# A minibinder interface on a bacterial abasic site processing protein

The target was a bacterial abasic site processing protein, possibly represented here by a single domain.

Target sequence: MCTRYALEKDLPELKDIIDAASRSRLVQKFIDTHARPFITYGEIRPTDIVSVLAPNPKGERCAYPMQWGFLSKDNKRTLFNARMETAGVKPTFKDAWKSHRCIIPASYYYEWQHFKSPDGKEKTGDKFAIQPAGLTVTWLCGLYRIEDGYPVFVVLTKDPTKELSKIHDRMPLILPTDKIDDWISPSSDPEEIARYALEDMVIEKAES

The site centred on the target's strands and connecting loop from Y144 to P151. It also took in L26, N56, P57 and Y64, along with the polar residues K73, D95 and H100.

Starting binder, 69 residues: MFSLAHLSVDEQMELSLAAYDKVGGGSSSFLQEVLEEFIRDSRAAGRKTVSPESFVEYYREKLEEARRQ

The two are predicted to dock like this:
């Protein structure tokens, strides 16, 4: 599953989004409540607090600090991804699928090759950095909700392309730049917008 | 006060914090579930707007109901 992505500090559009979120009066309050820093660059991991795009009260895209992960109902697990194929019917995700969609701006995402060794054990192979061809920002699709008065998010996944299936059995849902406002709009049909998912990826072996 | 058609992150946070501040109690997951239920029920009732005061009363009733069981 997608559980790692990168924020490079030399991407101006990404920097502008991150700077906007960092000026939110909620950043310090959020950090104090959760005892975690707001992360502006580097490798992003589950539970990190990062910049995410969602609509403001005027319906315009706005950058918010959000924490990666939905807390499970029994408080024993944190969920970091949702499968887009079932998000619209699963109790945990269905309300957010309908009306609380977000965009997670990234430089690229990471994935580790998973395979079975000859003895049947699951093994982790090489690390890959993956991004859509022709874009400098990777627009990951997600769902958000409010937990304890603060926003949290998960990253949506879909079936991989044939090429990406050689690495992992899921890929994140990624949209072109001209679809991200439609995606976060509560009035849009998420299944229709998801049909614009980008699948042409640049795949590079990363240093672990 | 808040449009249900475009209920934003800011507005949902304000609803949640108002219930937390004025009522309290309940678990994190309970407050989250009641907020989603409130939005769903308000839309089903044909309402176009909601307010922090309306959610505070809704949450208070749901918390009392849960404690009786």
């Amino acid at each position: 599953m997608c559980t790692r992505y990168a924020l490079e500090k030399d991407l101006p559009e990404l920097k502008d989004i991150i700077d906007a979120a960092s000026r939110s009066r909620l950043v310090q309050k959020f950090i104090d409540t959760h005892a975690r820093p707001f992360i502006t660059y580097g490798e992003i991991r589950p539970t990190d607090i990062v910049s995410v795009l969602a609509p403001n009260p005027k319906g315009e895209r706005c950058a918010y600090p959000m924490q990666w992960g939905f807390l499970s109902k029994d408080n024993k697990r944190t969920l970091f991804n949702a499968r887009m194929e079932t998000a619209g019917v699963k109790p945990t995700f269905k309300d957010a699928w309908k009306s609380h969609r977000c965009i997670i701006p990234a430089s690229y995402y990471y994935e580790w090759q998973h395979f079975k060794s000859p003895d049947g054990k699951e093994k982790t192979g090489d690390k890959f950095a993956i991004q859509p061809a022709g874009l400098t920002v990777t627009w990951l699709c997600g769902l958000y909700r409010i937990e304890d008065g603060y926003p949290v998010f998960v990253v949506l996944t879909k079936d991989p392309t044939k090429e990406l299936s050689k690495i992992h059995d899921r890929m994140p849902l990624i949209l072109p730049t001209d679809k991200i406002d439609d995606w976060i709009s509560p009035s849009s049909d998420p299944e229709e917008i998801a049909r614009y998912a980008l699948e042409d990826m640049v795949i590079e072996k990363a240093e672990s | 006060m808040f449009s249900l058609a475009h209920l934003s992150v800011d507005e949902q946070m304000e609803l949640s914090l108002a219930a937390y501040d004025k009522v309290g109690g309940g678990s994190s997951s309970f407050l989250q579930e009641v907020l989603e239920e409130f939005i769903r029920d308000s839309r089903a009732a044909g309402r176009k707007t909601v307010s922090p005061e309306s959610f505070v009363e809704y949450y208070r009733e749901k918390l009392e109901e849960a404690r009786r069981q």

The binder met this surface mainly through helices 1 and 2. All structures and outcomes here were predicted by computer rather than measured, and real binding may differ. Each candidate was made from, and compared with, the best design up to that point, called the baseline.

## Around the target's D95, D148 and H100

The first mutation, R40E, reversed the charge of a helix 2 arginine that formed a salt bridge with target D95. Following R40E, the target was predicted to be bound less well than by the baseline, so R40 stayed. The candidate could not be placed reliably on the target. A reasonable inference is that attraction to D95 had turned into repulsion.

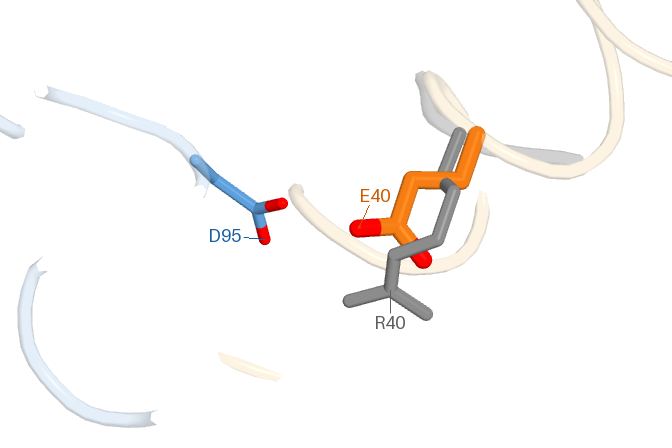
R40E beside target D95, with the variant overlaid on the earlier pose, the old side chain gray, the new one orange and the target blue. Here and below, any dashes link polar atoms that lie close in one sampled model; the discussion ignores those that don't recur across predictions.

Y20K replaced a helix 1 tyrosine that had no lasting contact with the target. As I read it, Y20K was a large gain for predicted binding, and it entered the baseline. The lysine lay against target D148. A positive side chain plausibly suited this acidic loop, although no salt bridge was seen.

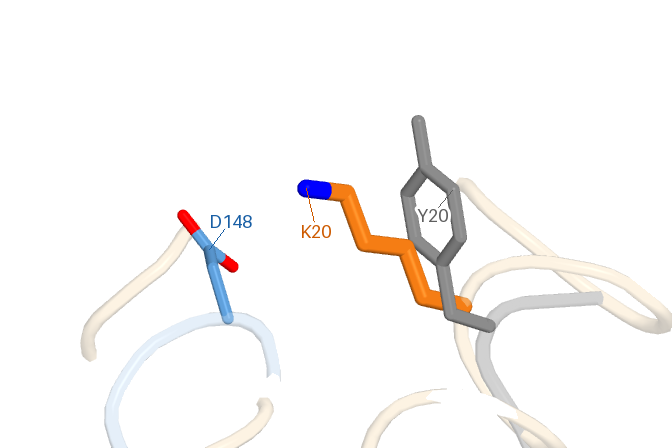
Y20K beside target D148.

Q12W altered a helix 1 glutamine that hydrogen-bonded to target H100 and rested against H100 and I146. The Q12W variant probably bound less well, according to the prediction, and was dropped. Tryptophan touched target H100, Y144 and I146, while binder S16 reached I146 and binder K20 bonded to the backbone of D148. The hydrogen bond to H100 was gone, however, and the added contacts apparently did not compensate.

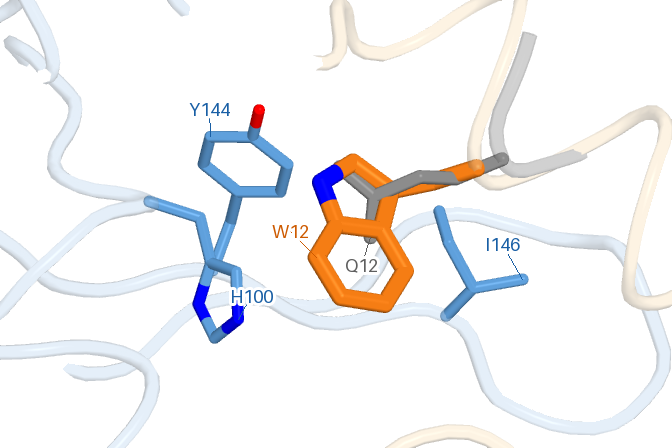
Q12W among target H100, Y144 and I146.

## Along helix 2

Q32T shortened a binder side chain that leaned on target R145. With Q32T, the target was expected to be bound better than by the baseline, and the mutation was kept. Threonine touched the same arginine, so the contacts did not explain the gain. One possibility is that a shorter side chain had less freedom to lose on binding.

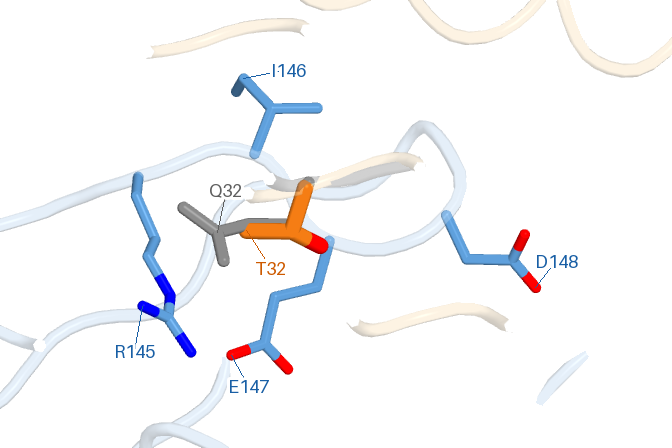
Q32T beside target R145, I146, E147 and D148.

I39E+R40P changed neighbouring binder residues: I39 grazed target H100, and R40 paired with target D95. To my eye, the pair was a large loss for modelled binding, and neither mutation was kept. No dependable bound arrangement emerged. Proline cannot form the salt bridge and tends to disrupt helices, while glutamate added negative charge near D95. Either could have contributed.

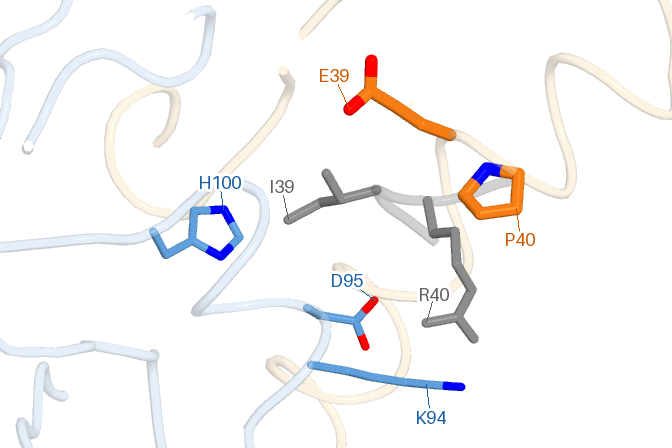
I39E+R40P overlaid on the earlier pose, with target K94, D95 and H100.

L35Y+R40P combined the same replacement of the salt-bridging arginine with a change to binder L35, which lightly touched target I146. This variant probably bound far less well, going by the computation, and was set aside. Tyrosine rested on I146, but proline had no stable partner. Binder L31 and T32 gained contacts around target E147 and D148, while binder M13, T32 and E36 lost theirs with I146, R145 and D95, respectively. This suggested a shifted helix 2, though neither mutation could be blamed alone.

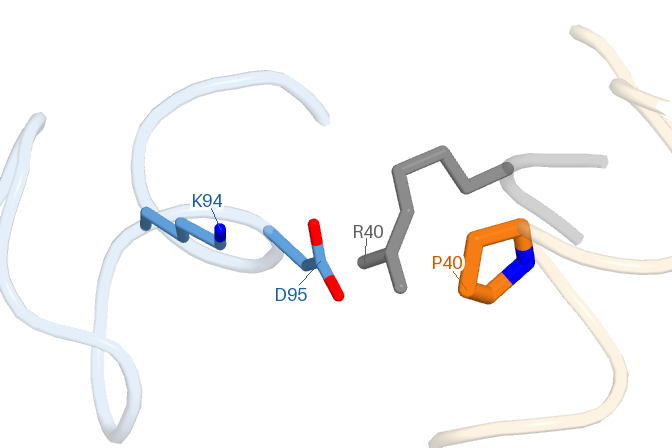
R40P, from L35Y+R40P, near target K94 and D95.

## The patches at target Y64 and K73

D10E+S29I involved both helices. Binder D10 touched and hydrogen-bonded to target Y64, while binder S29 skimmed target K73 and N75. Following these mutations, the target was predicted to be bound better, and both joined Y20K and Q32T in the baseline. E10 kept the hydrogen bond and also reached target P57, whereas I29 only brushed target L71, S72, K73 and R145. Binder T32 gained contact with target E147, and binder E33 formed a salt bridge with K73. Longer reach at position 10 or better seating of helix 2 could have accounted for the gain.

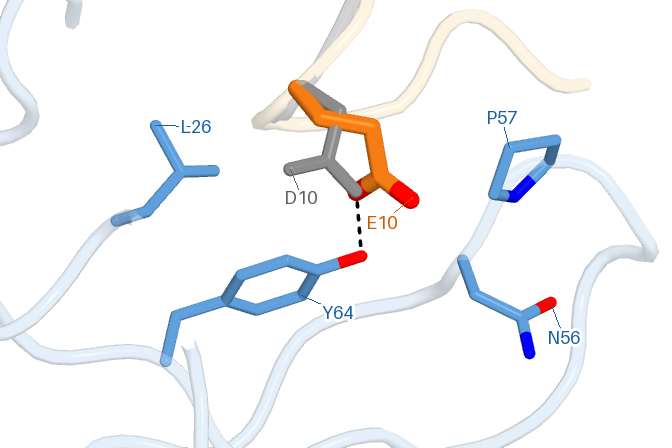
D10E, from D10E+S29I, with target L26, N56, P57 and Y64.

V9L enlarged a helix 1 valine nestled against target Y64, Y144 and P151. The way I saw it, V9L was a non-event for predicted binding, so valine stayed. Leucine kept those partners and added target M66 and a backbone hydrogen bond to Y144. Binder S8, L35 and E36 lost contacts with target N56, I146 and D95, respectively, which may have cancelled the benefit.

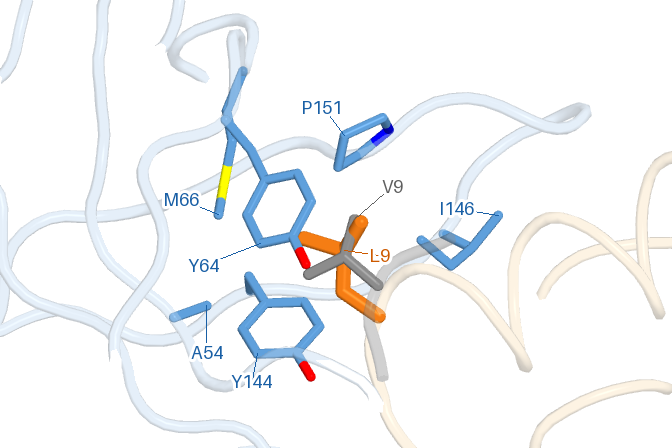
V9L among target Y64, M66, Y144 and P151.

## Helix 2 and the target's aspartates

R40Y put an aromatic ring in place of the binder arginine paired with target D95. The R40Y variant was computed to bind less well, and the baseline stood. Tyrosine found no consistent partner, and binder R43 lost a hydrogen bond to target S99. Since a neutral replacement also did harm, the salt bridge itself seemed valuable.

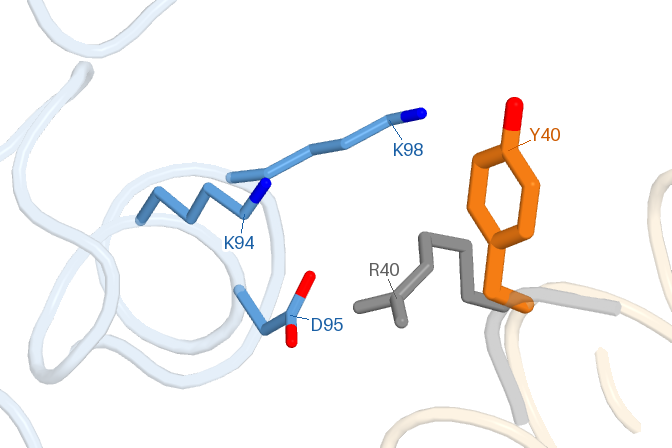
R40Y near target K94, D95 and K98.

S28N changed a binder serine that hydrogen-bonded to target D148. After S28N, the target was expected to be bound about as well as by the baseline, which kept its serine. Asparagine bonded to the backbone of D148 and lay against target L71, E147 and D148. Either small polar residue apparently sufficed to hold this loop.

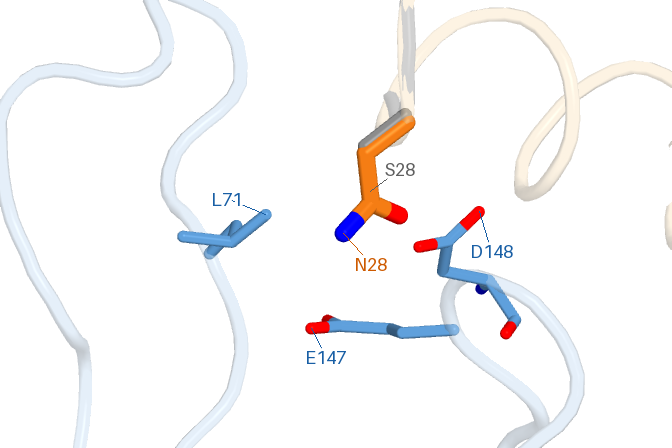
S28N beside target L71, E147 and D148.

E36R reversed the charge of a binder glutamate that sat against target D95, one acid beside another. In my reading, E36R was a large loss for computed binding, and it was discarded. R36 did form a salt bridge with D95, but the bridges from binder R40 to D95 and from binder E33 to target K73 disappeared. The new arginine may have competed with R40, so that relieving a local repulsion upset the wider network.

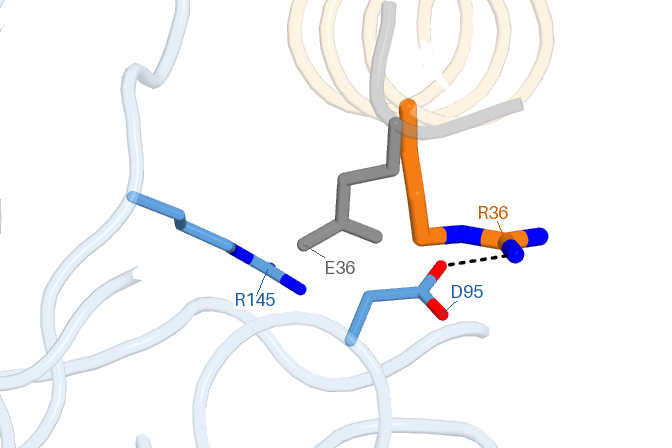
E36R with target D95 and R145.

## Helix 1 against the target's H100 and D148

Q12R replaced the binder glutamine that now hydrogen-bonded to target H100 and Y144 and touched H100 and I146. The Q12R variant probably bound about equally, by the prediction, and was not adopted. Arginine preserved those bonds and also rested on Y144. Binder E36 gained a hydrogen bond to H100, while binder L35 lost contact with I146. A longer side chain thus seemed acceptable here when it maintained the polar contacts.

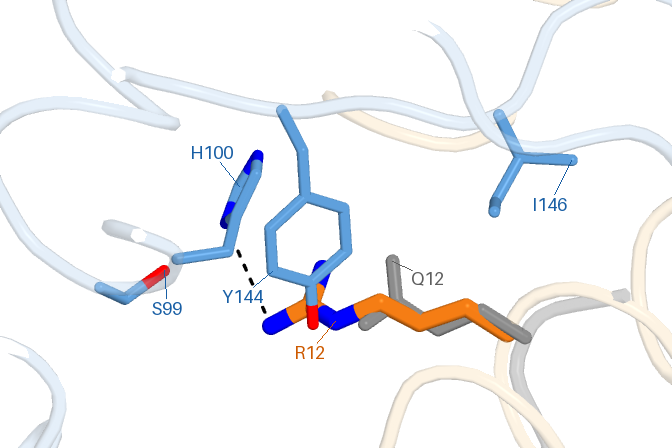
Q12R among target S99, H100, Y144 and I146.

K20Y restored the starting tyrosine in place of a binder lysine that by now only grazed target D148. Following K20Y, the target was predicted to be bound less well, so lysine remained. Tyrosine again made no lasting contact. Electrostatic attraction acts without tight packing, which could explain why such a lightly engaged lysine mattered.

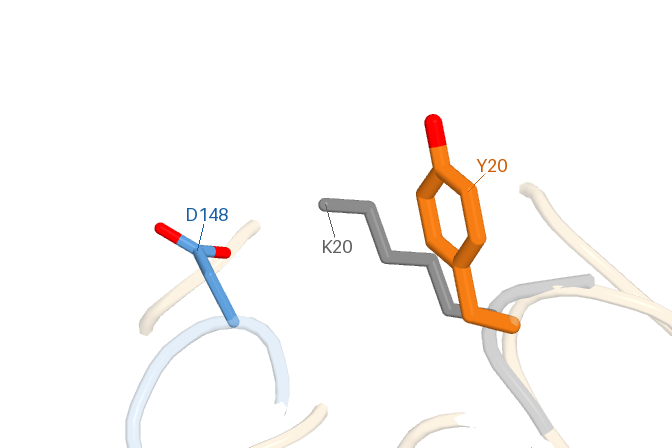
K20Y near target D148.

## Across both helices, around the target's P57, H100 and R145

E11D+I39R shortened binder E11, which lay on target P57, and put a charge at binder I39, which just reached target H100. As I saw it, this was a large loss for predicted binding, and the baseline was unchanged. D11 scarcely reached P57, while R39 settled against H100. Binder L35 lost contact with target I146, and binder R43 lost its bond to target S99. Weaker packing on P57 and crowding by the arginine were both plausible causes.

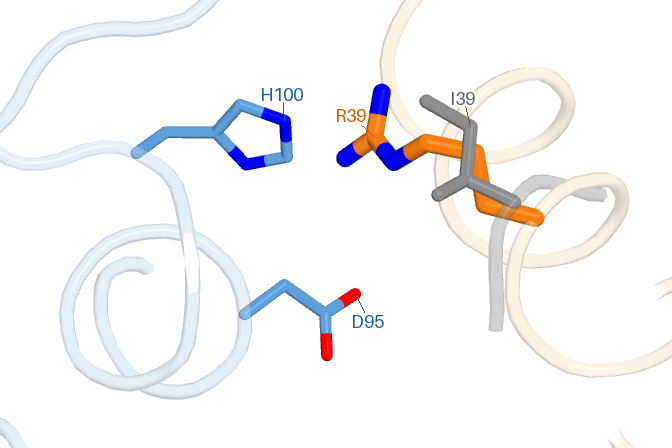
I39R, from E11D+I39R, with target D95 and H100.

E36W placed a bulky, neutral ring where the binder's glutamate touched target D95. The E36W variant probably bound less well, as modelled, and was not kept. Tryptophan spread over target D95, A96, H100 and R145, and binder E14 and I29 gained packing on target L26 and L71. However, binder E10, T32 and R43 lost contacts with target P57, E147 and S99, respectively. As with arginine, a larger residue here seemed to disturb interactions elsewhere.

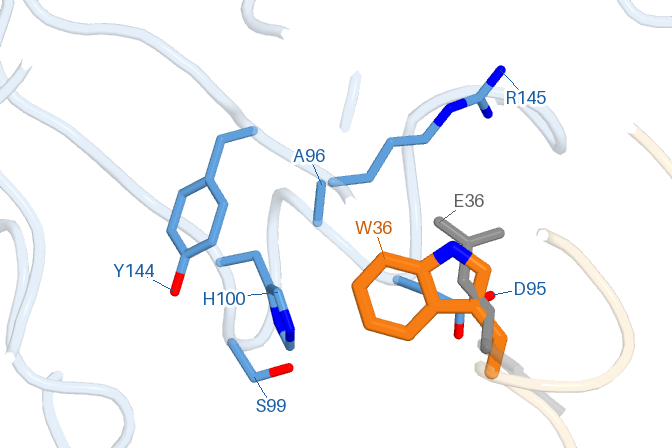
E36W among target D95, A96, H100 and R145.

Q12F exchanged the binder glutamine bonded to target H100 and Y144 for a nonpolar ring. With Q12F, the target was expected to be bound less well than by the baseline, and glutamine stayed. Phenylalanine touched H100 and I146 without those hydrogen bonds. Binder L35 also left target I146, and binder R40 came near the like-charged target K94. Together with the tryptophan and arginine results, this suggested that position 12 needed hydrogen bonding more than bulk.

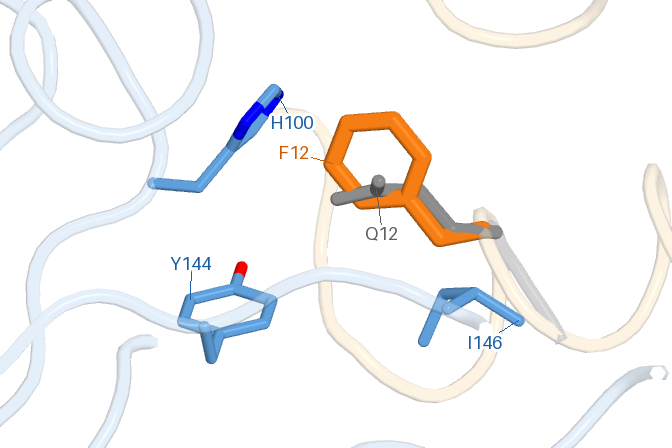
Q12F among target H100, Y144 and I146.

E11F+I29E changed binder E11, which rested on target P57, and binder I29, which skimmed target L71, S72, K73 and R145. To my mind, the pair was a large loss for modelled binding, and it was rejected. Neither new residue held a contact. Binder Q12 lost its packing on target H100, and binder T32 and R43 lost contacts with target E147 and S99. Both helices appeared less well seated, but the mutations' separate shares were unknown.

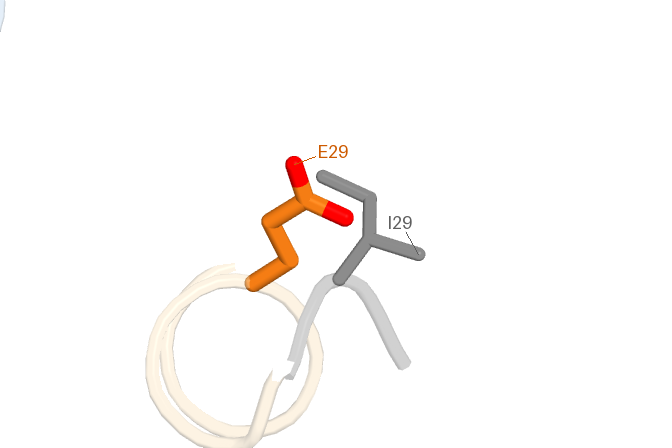
I29E, from E11F+I29E, with the old binder overlaid on the new pose and no target residue near enough to draw.

## The interface as a whole

The best design carried D10E+Y20K+S29I+Q32T. It was predicted to bind far better than the starting binder, and its interface was modelled with confidence.

Final sequence: MFSLAHLSVEEQMELSLAAKDKVGGGSSIFLTEVLEEFIRDSRAAGRKTVSPESFVEYYREKLEEARRQ

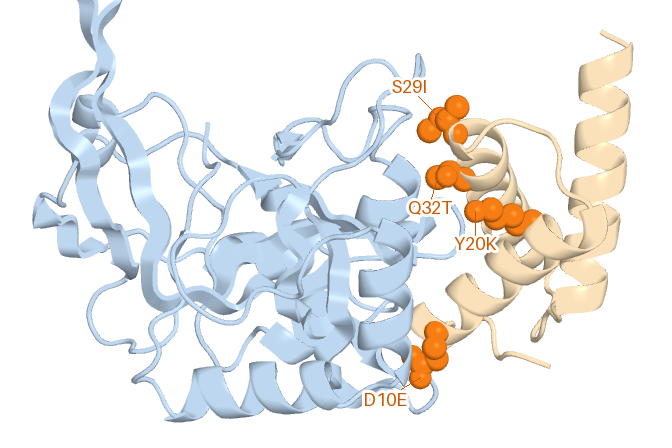
The final complex, with the target pale blue, the binder pale orange and the side chains changed from the start as orange spheres.

On binder helix 1, the predictions favored hydrophobic packing surrounded by polar contacts. Valine or leucine at position 9 covered target Y64, Y144 and P151, while binder M13, never varied, lay on target L26, I146 and G149 to P151. Position 12 called for a hydrogen-bonding side chain, glutamine or arginine, facing target H100 and Y144. Lysine was preferred to tyrosine at position 20, near target D148.

On helix 2, they favored a small polar residue at position 28, threonine at 32, glutamate at 36 and arginine at 40 to pair with target D95. Binder E10 and I29 were supported only as a pair.

The predictions argued against aromatic rings at binder position 12, large replacements at 36 and any tested replacement of R40. Charges at 39 and changes to E11 also deserved caution, although they appeared only in combinations. Overall, this target favored binders that preserved the existing hydrogen bonds and salt bridges, and extra local contacts did not help when they came at that network's expense.